# Mutations in an antibody Fv against ribosomal protein eS17

The target was archaeal small ribosomal subunit protein eS17.

Target sequence: MGNIRPTFIKRSAIEILKRYPDQFTDDFDENKVMLDRIAEIQSKSLRNKVAGYITRYRHILARKI

Starting Fv, with each chain numbered sequentially: VH: QVQLVQSGAEVKKPGSSVKVSCKASGGSIIIQRISWVRQAPGQGLEWMGWILGLAGDTNYAQKFQGRVIITADESSNTAYMELNSLKSEDTAVYYCAKLAHFFPGLSFPDPEKVDDIWGQGTMVTVSS VL: DIVLTQTPLSLPVSLGDQASISCRSSQSPVSGNGFMVLHWYLQKPGQSPKLLIYKVSNRQSGVPDRFSGSGSGTDFTLKISRVEAEDLGVYFCSQEFFDSEYTFGAGTKLELK

Predicted structure:
């Protein structure tokens, strides 16, 4: 569980969005479920934080198309 | 795959600043974590810092904290490294790089891809 | 702060020799929940560095199997079973922890006797 840097979490979210751009929505709870289907994540806390940034960044990236 | 092309060589006087550019092609620079690494003539590699542009996150090596500014510009798809208060010991080749990085605690179904992408380097000479 | 100590700093060889390069970390890279990995780079004259071995023992694509990496704790080794001319250059180890600072060793110059 250690000291995971915020940048690691953000970068993980970006990488997942890069690999699976059409799999996520604006809904955090849906994105948690989808993230569990796509990747194995060491802890629920890490999964939740990554899903939060996926939700945030998916919205931003969608506006840049 | 991302490719990185850097600005040309520069000659600077002590006390001035230099701003080296690193233009990406084949992908957006702001979704990459871009590091800057320098190498003085005949010396080893020295990591200076990185930027993750989309997140607005930077991290600077302690040695350069307060003298280095790393930025990224989405519209030009370019990262920049600015080093201030130059001294003769700052004479070096400056590289931008997408260093190999991994995701411990996360397992993806896809095969592991290991990027290792370096710009061609920019010689900065600091002399009076 | 992590310090990587490489030995030797210069390694004169004949072609066909076995070569061995050591890297010692001042801090244990035990993984636990952490991202602690040691990599090896080769820089040939006039070129940018290139990744050779990642995560202690994994060869990057295109790297010949005469290169092997090993180690645990704070001690890591790069071996070349039979040195070829294209292997000459400077070898660096490197380490990162959790998107923090990178550290490079001082380098080992592999050169002909």

All structures were computed rather than measured, so every effect on binding is a prediction.

## Heavy R33P, L54R, S107F and F108K

Heavy Arg33 lay against target Arg11, and heavy Leu54 against target Ile14, Tyr57 and Leu61. In CDR-H3, Ser107 paired backbones with target Glu40, and Phe108 covered target Ile16, Arg19 and Ala39. The variant was predicted to perform far worse than the starting design and was dropped. It had no reliable pose, possibly because charges had entered two largely nonpolar contacts.

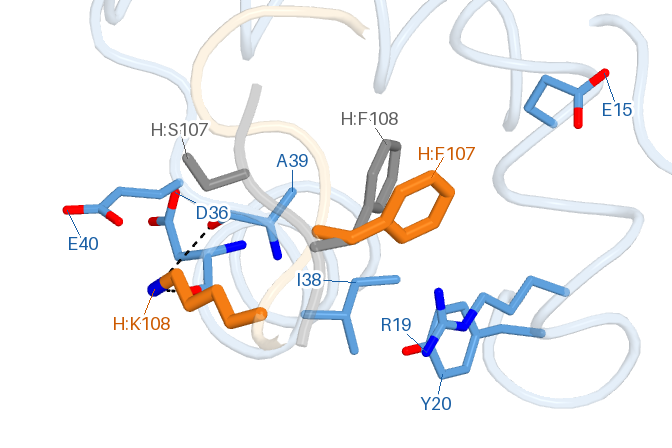
Heavy F108K and S107F near target Arg19, Ala39 and Glu40, with old side chains gray, new ones orange and target residues blue. Only one of the repeated predictions is pictured each time, with dashes for its possible hydrogen bonds; the discussion ignores those that don't recur across predictions.

## Heavy L106I and P109I

In CDR-H3, Leu106 touched target Phe8 and Ile41, and Pro109 touched target Tyr20. The pair was predicted to be affinity-enhancing, and this design became the running best. Heavy Ile106 met target Ile41 and Leu46, while heavy Ile109 contacted target Ile38 and paired backbones with it. Replacing proline frees a backbone NH, which may have extended pairing along the target's strand.

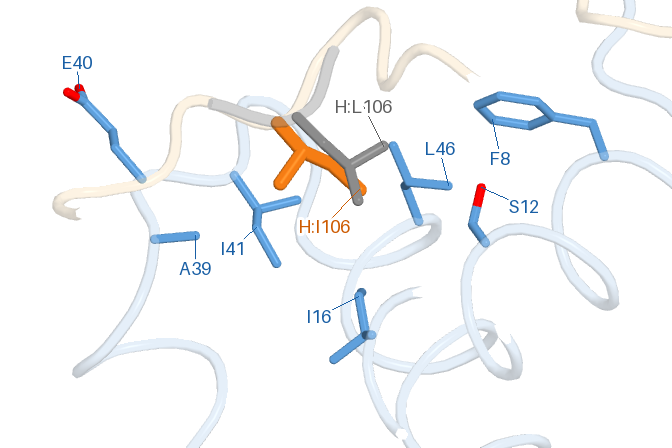
Heavy L106I near target Phe8, Ile41 and Leu46.

## Heavy I31D, L99Y and E112D with light N33Y

Heavy Ile31 contacted target Lys18, Leu61 and Lys64, and the heavy Leu99 backbone hydrogen-bonded to target Arg11. Heavy Glu112 grazed target Arg19, and light Asn33 touched target Gly2. The mutations pushed predicted binding sharply downward and were discarded. The Fv could not be placed reliably, and losing the nonpolar Ile31 was one possible cause.

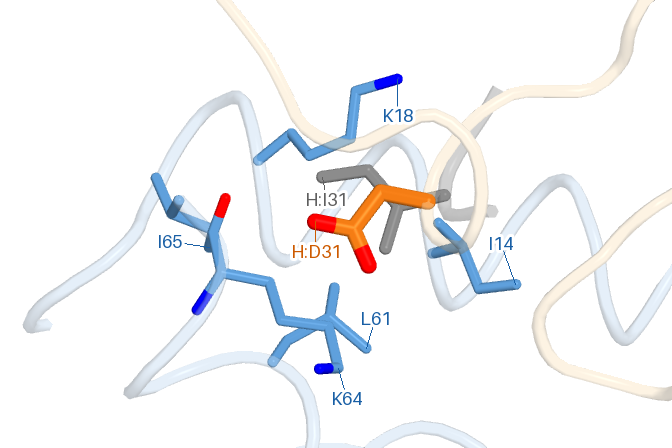
Heavy I31D, overlaid on the earlier pose, near target Lys18, Leu61 and Lys64.

## Heavy L52I and H101R with light Q27L and F35I

Heavy Leu52 touched target Arg11 and Ile14. Heavy His101 lay against target Phe8, Arg11 and Glu15 and hydrogen-bonded to Ser12, while neither light residue made steady contact. Predicted affinity was much lower than for the running best, which was retained. Heavy Ile52 kept the same partners, and heavy Arg101 formed a salt bridge with target Glu15. Another positive charge near target Arg11 may have outweighed that bridge.

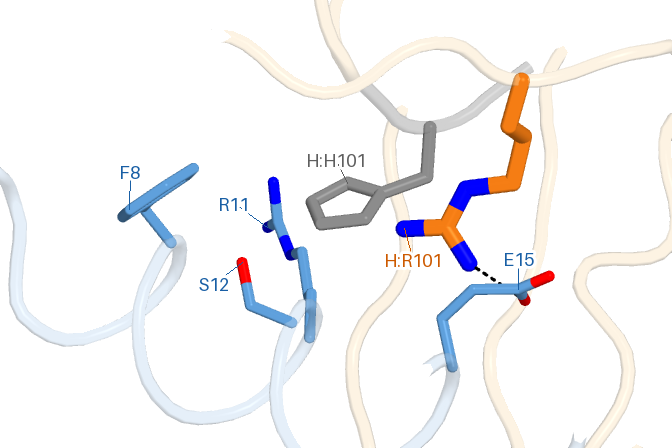
Heavy H101R near target Arg11, Ser12 and Glu15.

## Heavy H101Q

Heavy His101, beside target Phe8, Arg11, Ser12 and Glu15, was next replaced alone. Once H101Q was in the sequence, computed affinity was much higher, and the mutation was carried forward. Gln101 rested against target Arg11 and hydrogen-bonded to it, and the heavy Phe102 backbone added another hydrogen bond. A flexible, neutral amide probably suited this arginine better than the ring had.

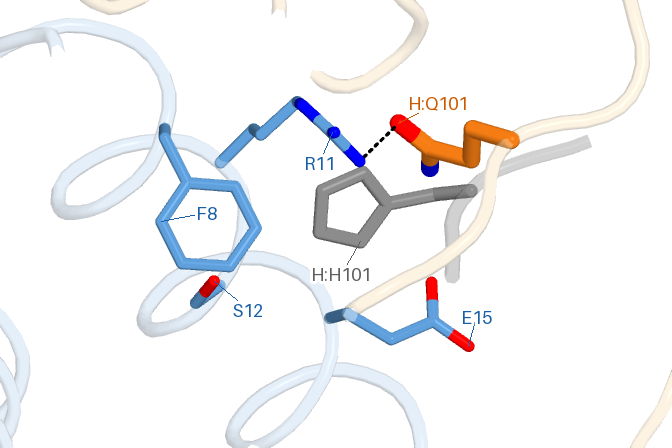
Heavy H101Q near target Phe8, Arg11 and Ser12.

## Heavy S107R and K113E

Heavy Ser107 paired backbones with target Glu40, whereas heavy Lys113 had no stable partner. Modelled binding was essentially unaffected, and the running best stood. Arg107 preserved the pairing, as expected for a bond that does not involve the side chain.

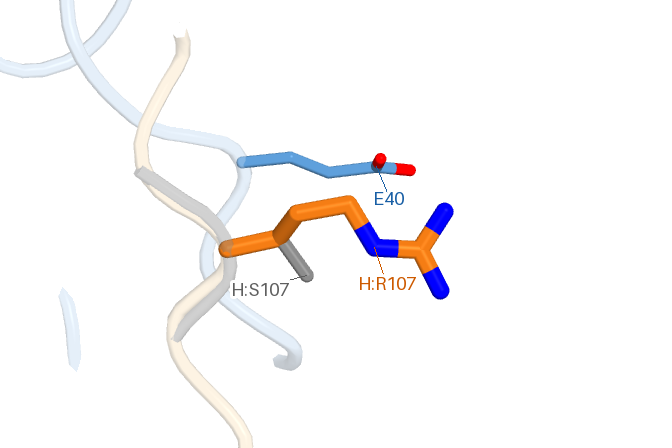
Heavy S107R beside target Glu40.

## Heavy I106A

Heavy Ile106 sat against target Phe8 and Ile41. The alanine variant was predicted to perform far worse than the running best and was rejected. No dependable pose remained, suggesting that this hydrophobic patch needed more than a methyl group to anchor CDR-H3.

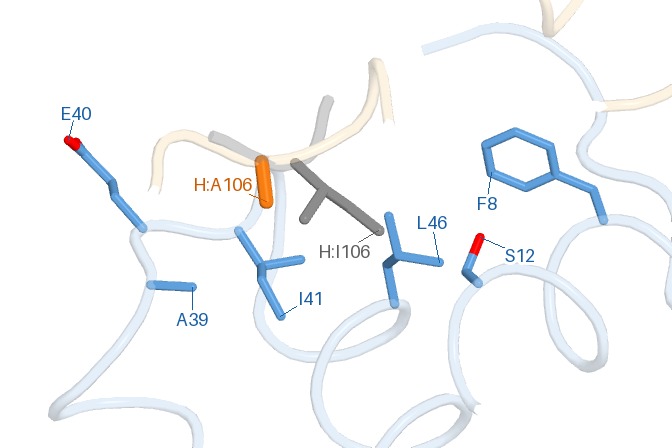
Heavy I106A near target Phe8, Ile41 and Leu46.

## Heavy S107F and F108S

Heavy Ser107 held the target Glu40 backbone, and heavy Phe108 covered target Ile16 and Arg19. The pair was predicted to be strongly affinity-lowering and was not kept. Phe107 moved onto target Phe8, Ser12 and Ile41, while Ser108 touched target Glu40. The loop appeared to have shifted, giving up the Glu40 pairing and the Phe108 anchor.

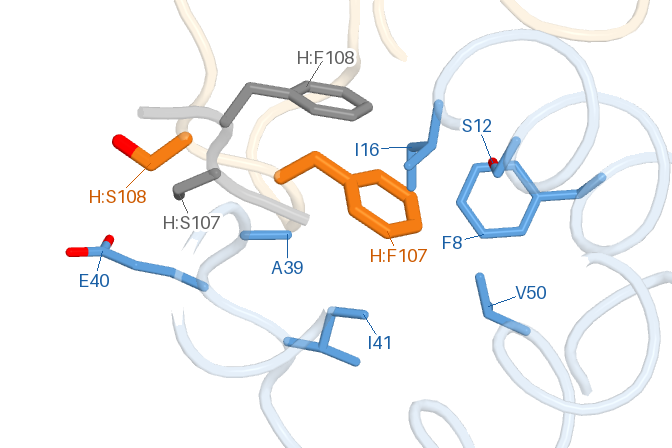
Heavy S107F and F108S near target Phe8, Ile16, Glu40 and Ile41.

## Heavy S28E, R33Y and L52D with light S100W

Heavy Ser28 had no steady partner, heavy Arg33 touched target Arg11, and heavy Leu52 touched target Arg11 and Ile14. Light Ser100 grazed target Arg5. The mutations pushed predicted binding downward and were dropped. Heavy Tyr33 and light Trp100 both met target Arg11, but heavy Asp52 barely reached the leucine's partners. Lost nonpolar packing in CDR-H2 plausibly contributed.

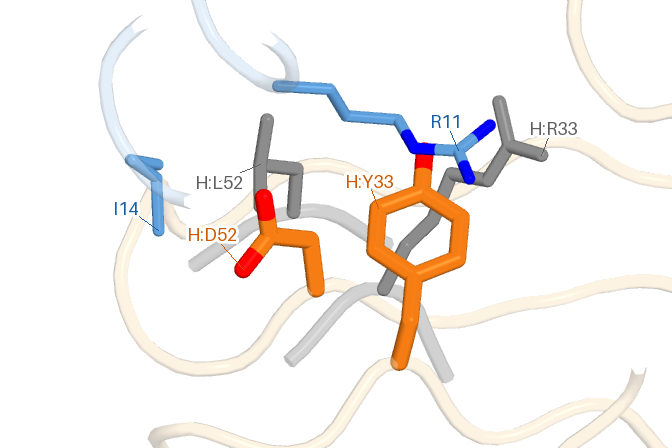
Heavy L52D and R33Y near target Arg11 and Ile14.

## Heavy S28T and R33Y

In CDR-H1, Ser28 made no lasting contact, and Arg33 lay against the like-charged target Arg11. Predicted affinity was similar to that of the running best, which was retained. Thr28 hydrogen-bonded to the target Lys64 backbone, and Tyr33 touched Arg11 without repulsion. Contacts lost elsewhere may have offset these gains.

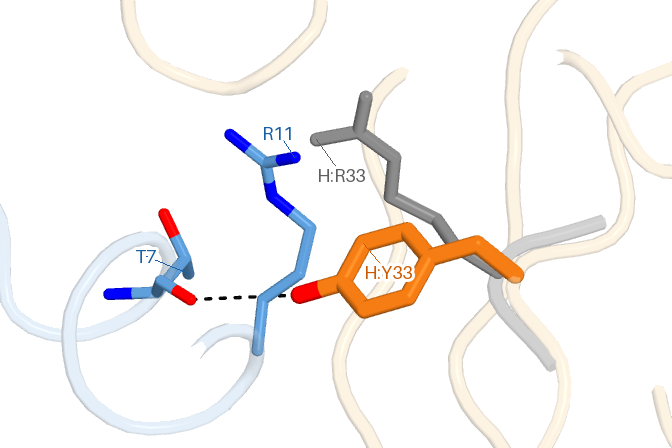
Heavy R33Y near target Thr7 and Arg11.

## Heavy Q32E and D57H

Heavy Gln32 hydrogen-bonded to target Lys18, and heavy Asp57 formed a salt bridge with target Lys10. With both mutations present, computed affinity was about unchanged, and neither was kept. Glu32 formed a salt bridge with Lys18, while His57 hydrogen-bonded to Lys10. Gaining one bridge and losing another probably balanced out.

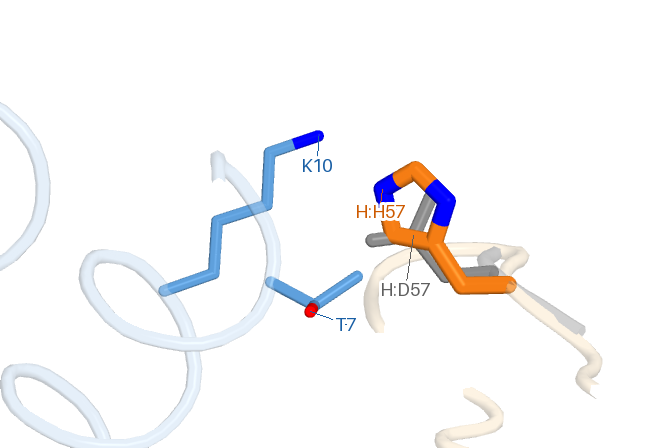
Heavy D57H near target Thr7 and Lys10.

## Heavy P104I and F108E

Heavy Pro104 touched target Met1 and Phe8, and heavy Phe108 covered target Ile16 and Arg19. Modelled binding was greatly diminished, and the design was discarded. Ile104 only brushed the proline's partners, Glu108 moved toward target Ala39 and Glu40, and heavy positions 107 and 109 lost their backbone pairing. Removing the aromatic anchor, the rigid proline or both likely rearranged the loop.

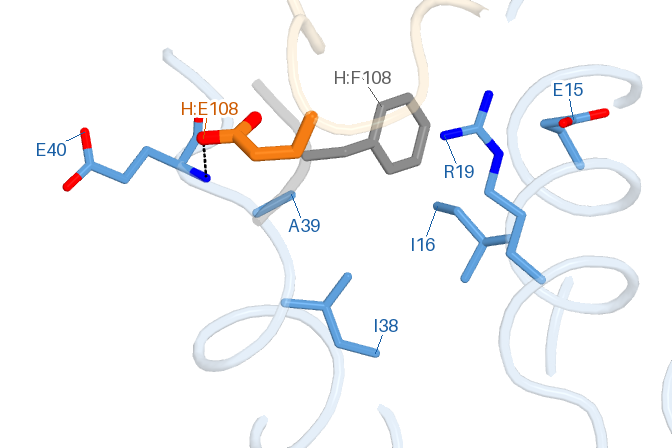
Heavy F108E near target Ile16, Arg19, Ala39 and Glu40.

## Heavy Q101E and F102Q

Heavy Gln101 and the heavy Phe102 backbone both hydrogen-bonded to target Arg11. The variant was predicted to perform on par with the running best and was not adopted. Glu101 formed a salt bridge with Arg11, and Gln102 kept the backbone bond, suggesting that the arginine accepted either an acid or an amide.

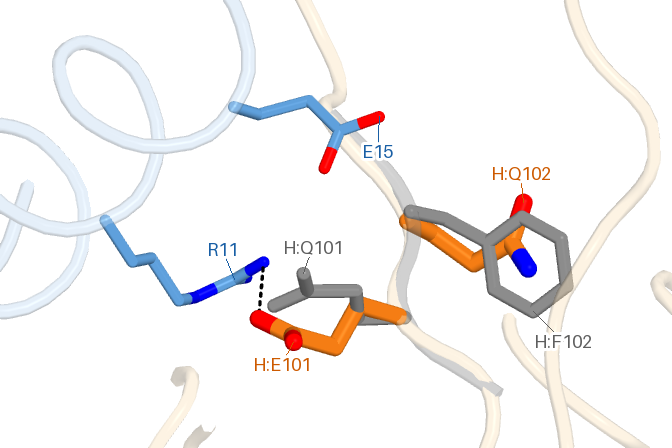
Heavy Q101E and F102Q near target Arg11 and Glu15.

## Heavy S28D, S107G and D110A with light D99M

Heavy Ser28 lacked a steady partner, heavy Ser107 paired with target Glu40, and heavy Asp110 hydrogen-bonded to target Tyr20. Light Asp99 contacted target Arg5 and Phe8 and formed a salt bridge with Arg11. The set was predicted to be strongly affinity-lowering and was rejected. No convincing pose emerged, perhaps because the light-chain acid was gone or glycine had loosened CDR-H3.

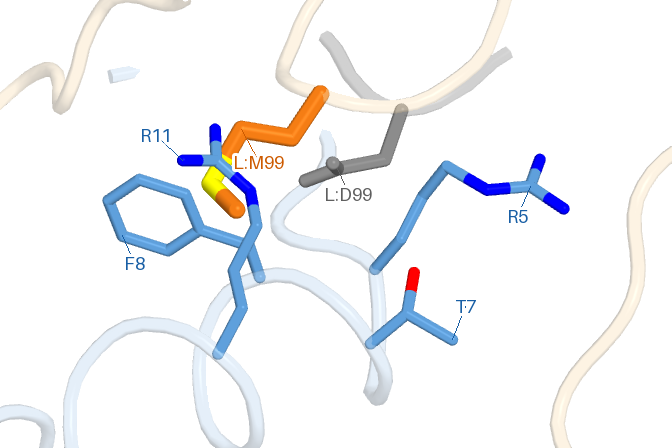
Light D99M, overlaid on the earlier pose, near target Arg5, Phe8 and Arg11.

## Heavy I31Y, S107R and D110E with light G32T

Heavy Ile31 touched target Lys18 and Leu61, while heavy Ser107 and Asp110 hydrogen-bonded to target Glu40 and Tyr20, respectively. Light Gly32 grazed target Gly2. The mutations pushed predicted binding upward, and all were carried forward. Heavy Tyr31 spread across target Ile14, Leu17, Lys18 and Leu61, and heavy Arg107 added packing against Glu40. Heavy Glu110 and light Thr32 made little or no contact. The ring's broader coverage was a plausible cause, although it was not tested alone.

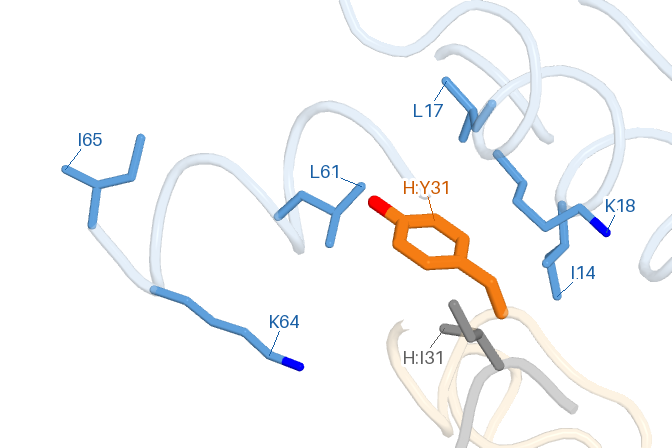
Heavy I31Y near target Ile14, Leu17, Lys18 and Leu61.

## Heavy I30L and G53L

Heavy Ile30 skimmed target Ile14, Leu61 and Lys64, and heavy Gly53 had no stable contact. Predicted affinity resembled that of the running best, which stood. Neither leucine engaged the target appreciably, which probably explained the tolerance.

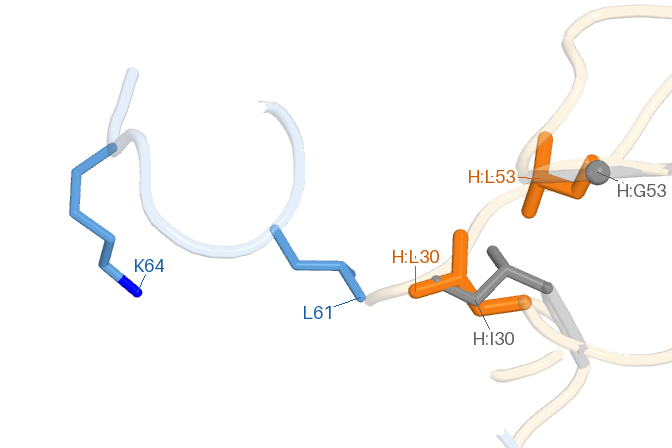
Heavy I30L and G53L with target Leu61 and Lys64.

## Heavy F102Y and I109F

The heavy Phe102 backbone hydrogen-bonded to target Arg11, and heavy Ile109 touched and paired with target Ile38. Once both mutations were in place, computed affinity was about the same, and neither was retained. Both backbone bonds persisted, and Phe109 also reached target Arg37, Ala39 and Glu40. The backbone apparently mattered more here than extra packing.

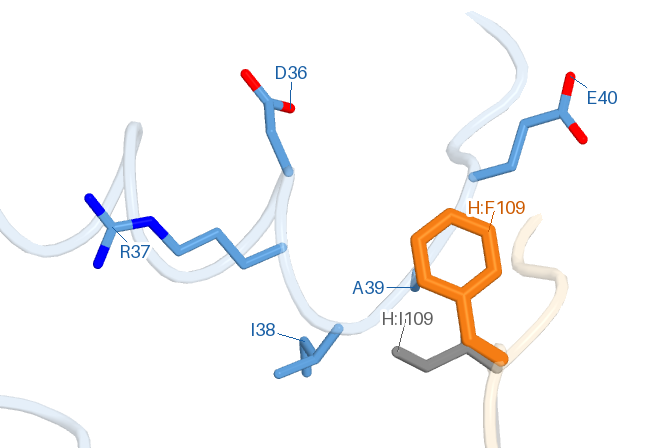
Heavy I109F near target Arg37, Ile38, Ala39 and Glu40.

## Final design and target preferences

The best design carried heavy I31Y, H101Q, L106I, S107R, P109I and D110E with light G32T. It was predicted to bind far better than the starting Fv.

Final sequence: VH: QVQLVQSGAEVKKPGSSVKVSCKASGGSIIYQRISWVRQAPGQGLEWMGWILGLAGDTNYAQKFQGRVIITADESSNTAYMELNSLKSEDTAVYYCAKLAQFFPGIRFIEPEKVDDIWGQGTMVTVSS VL: DIVLTQTPLSLPVSLGDQASISCRSSQSPVSTNGFMVLHWYLQKPGQSPKLLIYKVSNRQSGVPDRFSGSGSGTDFTLKISRVEAEDLGVYFCSQEFFDSEYTFGAGTKLELK

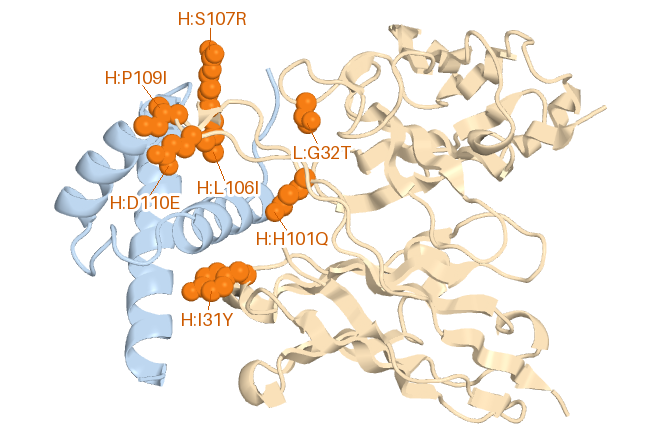
The final complex, with the target pale blue, the binder pale orange and side chains that differ from the start as orange spheres.

The predictions favored a CDR-H3 that paired its backbone with target Ile38, Glu40 and Gln42 and carried two hydrophobic anchors. These were a large aliphatic residue at heavy 106, against target Phe8 and Ile41, and an aromatic ring at heavy 108, against target Ile16 and Arg19. Target Arg11 was best served by glutamine or glutamate at heavy 101, together with light Asp99. The helical surface around target Ile14 and Leu61 suited tyrosine at heavy 31 and leucines at heavy 52 and 54.

The predictions disfavored shrinking heavy 106 to alanine. On evidence from combined mutations only, they also disfavored polar or charged residues at heavy 108, phenylalanine at heavy 107, arginine at heavy 101, aspartate at heavy 31 or 52, and loss of light Asp99.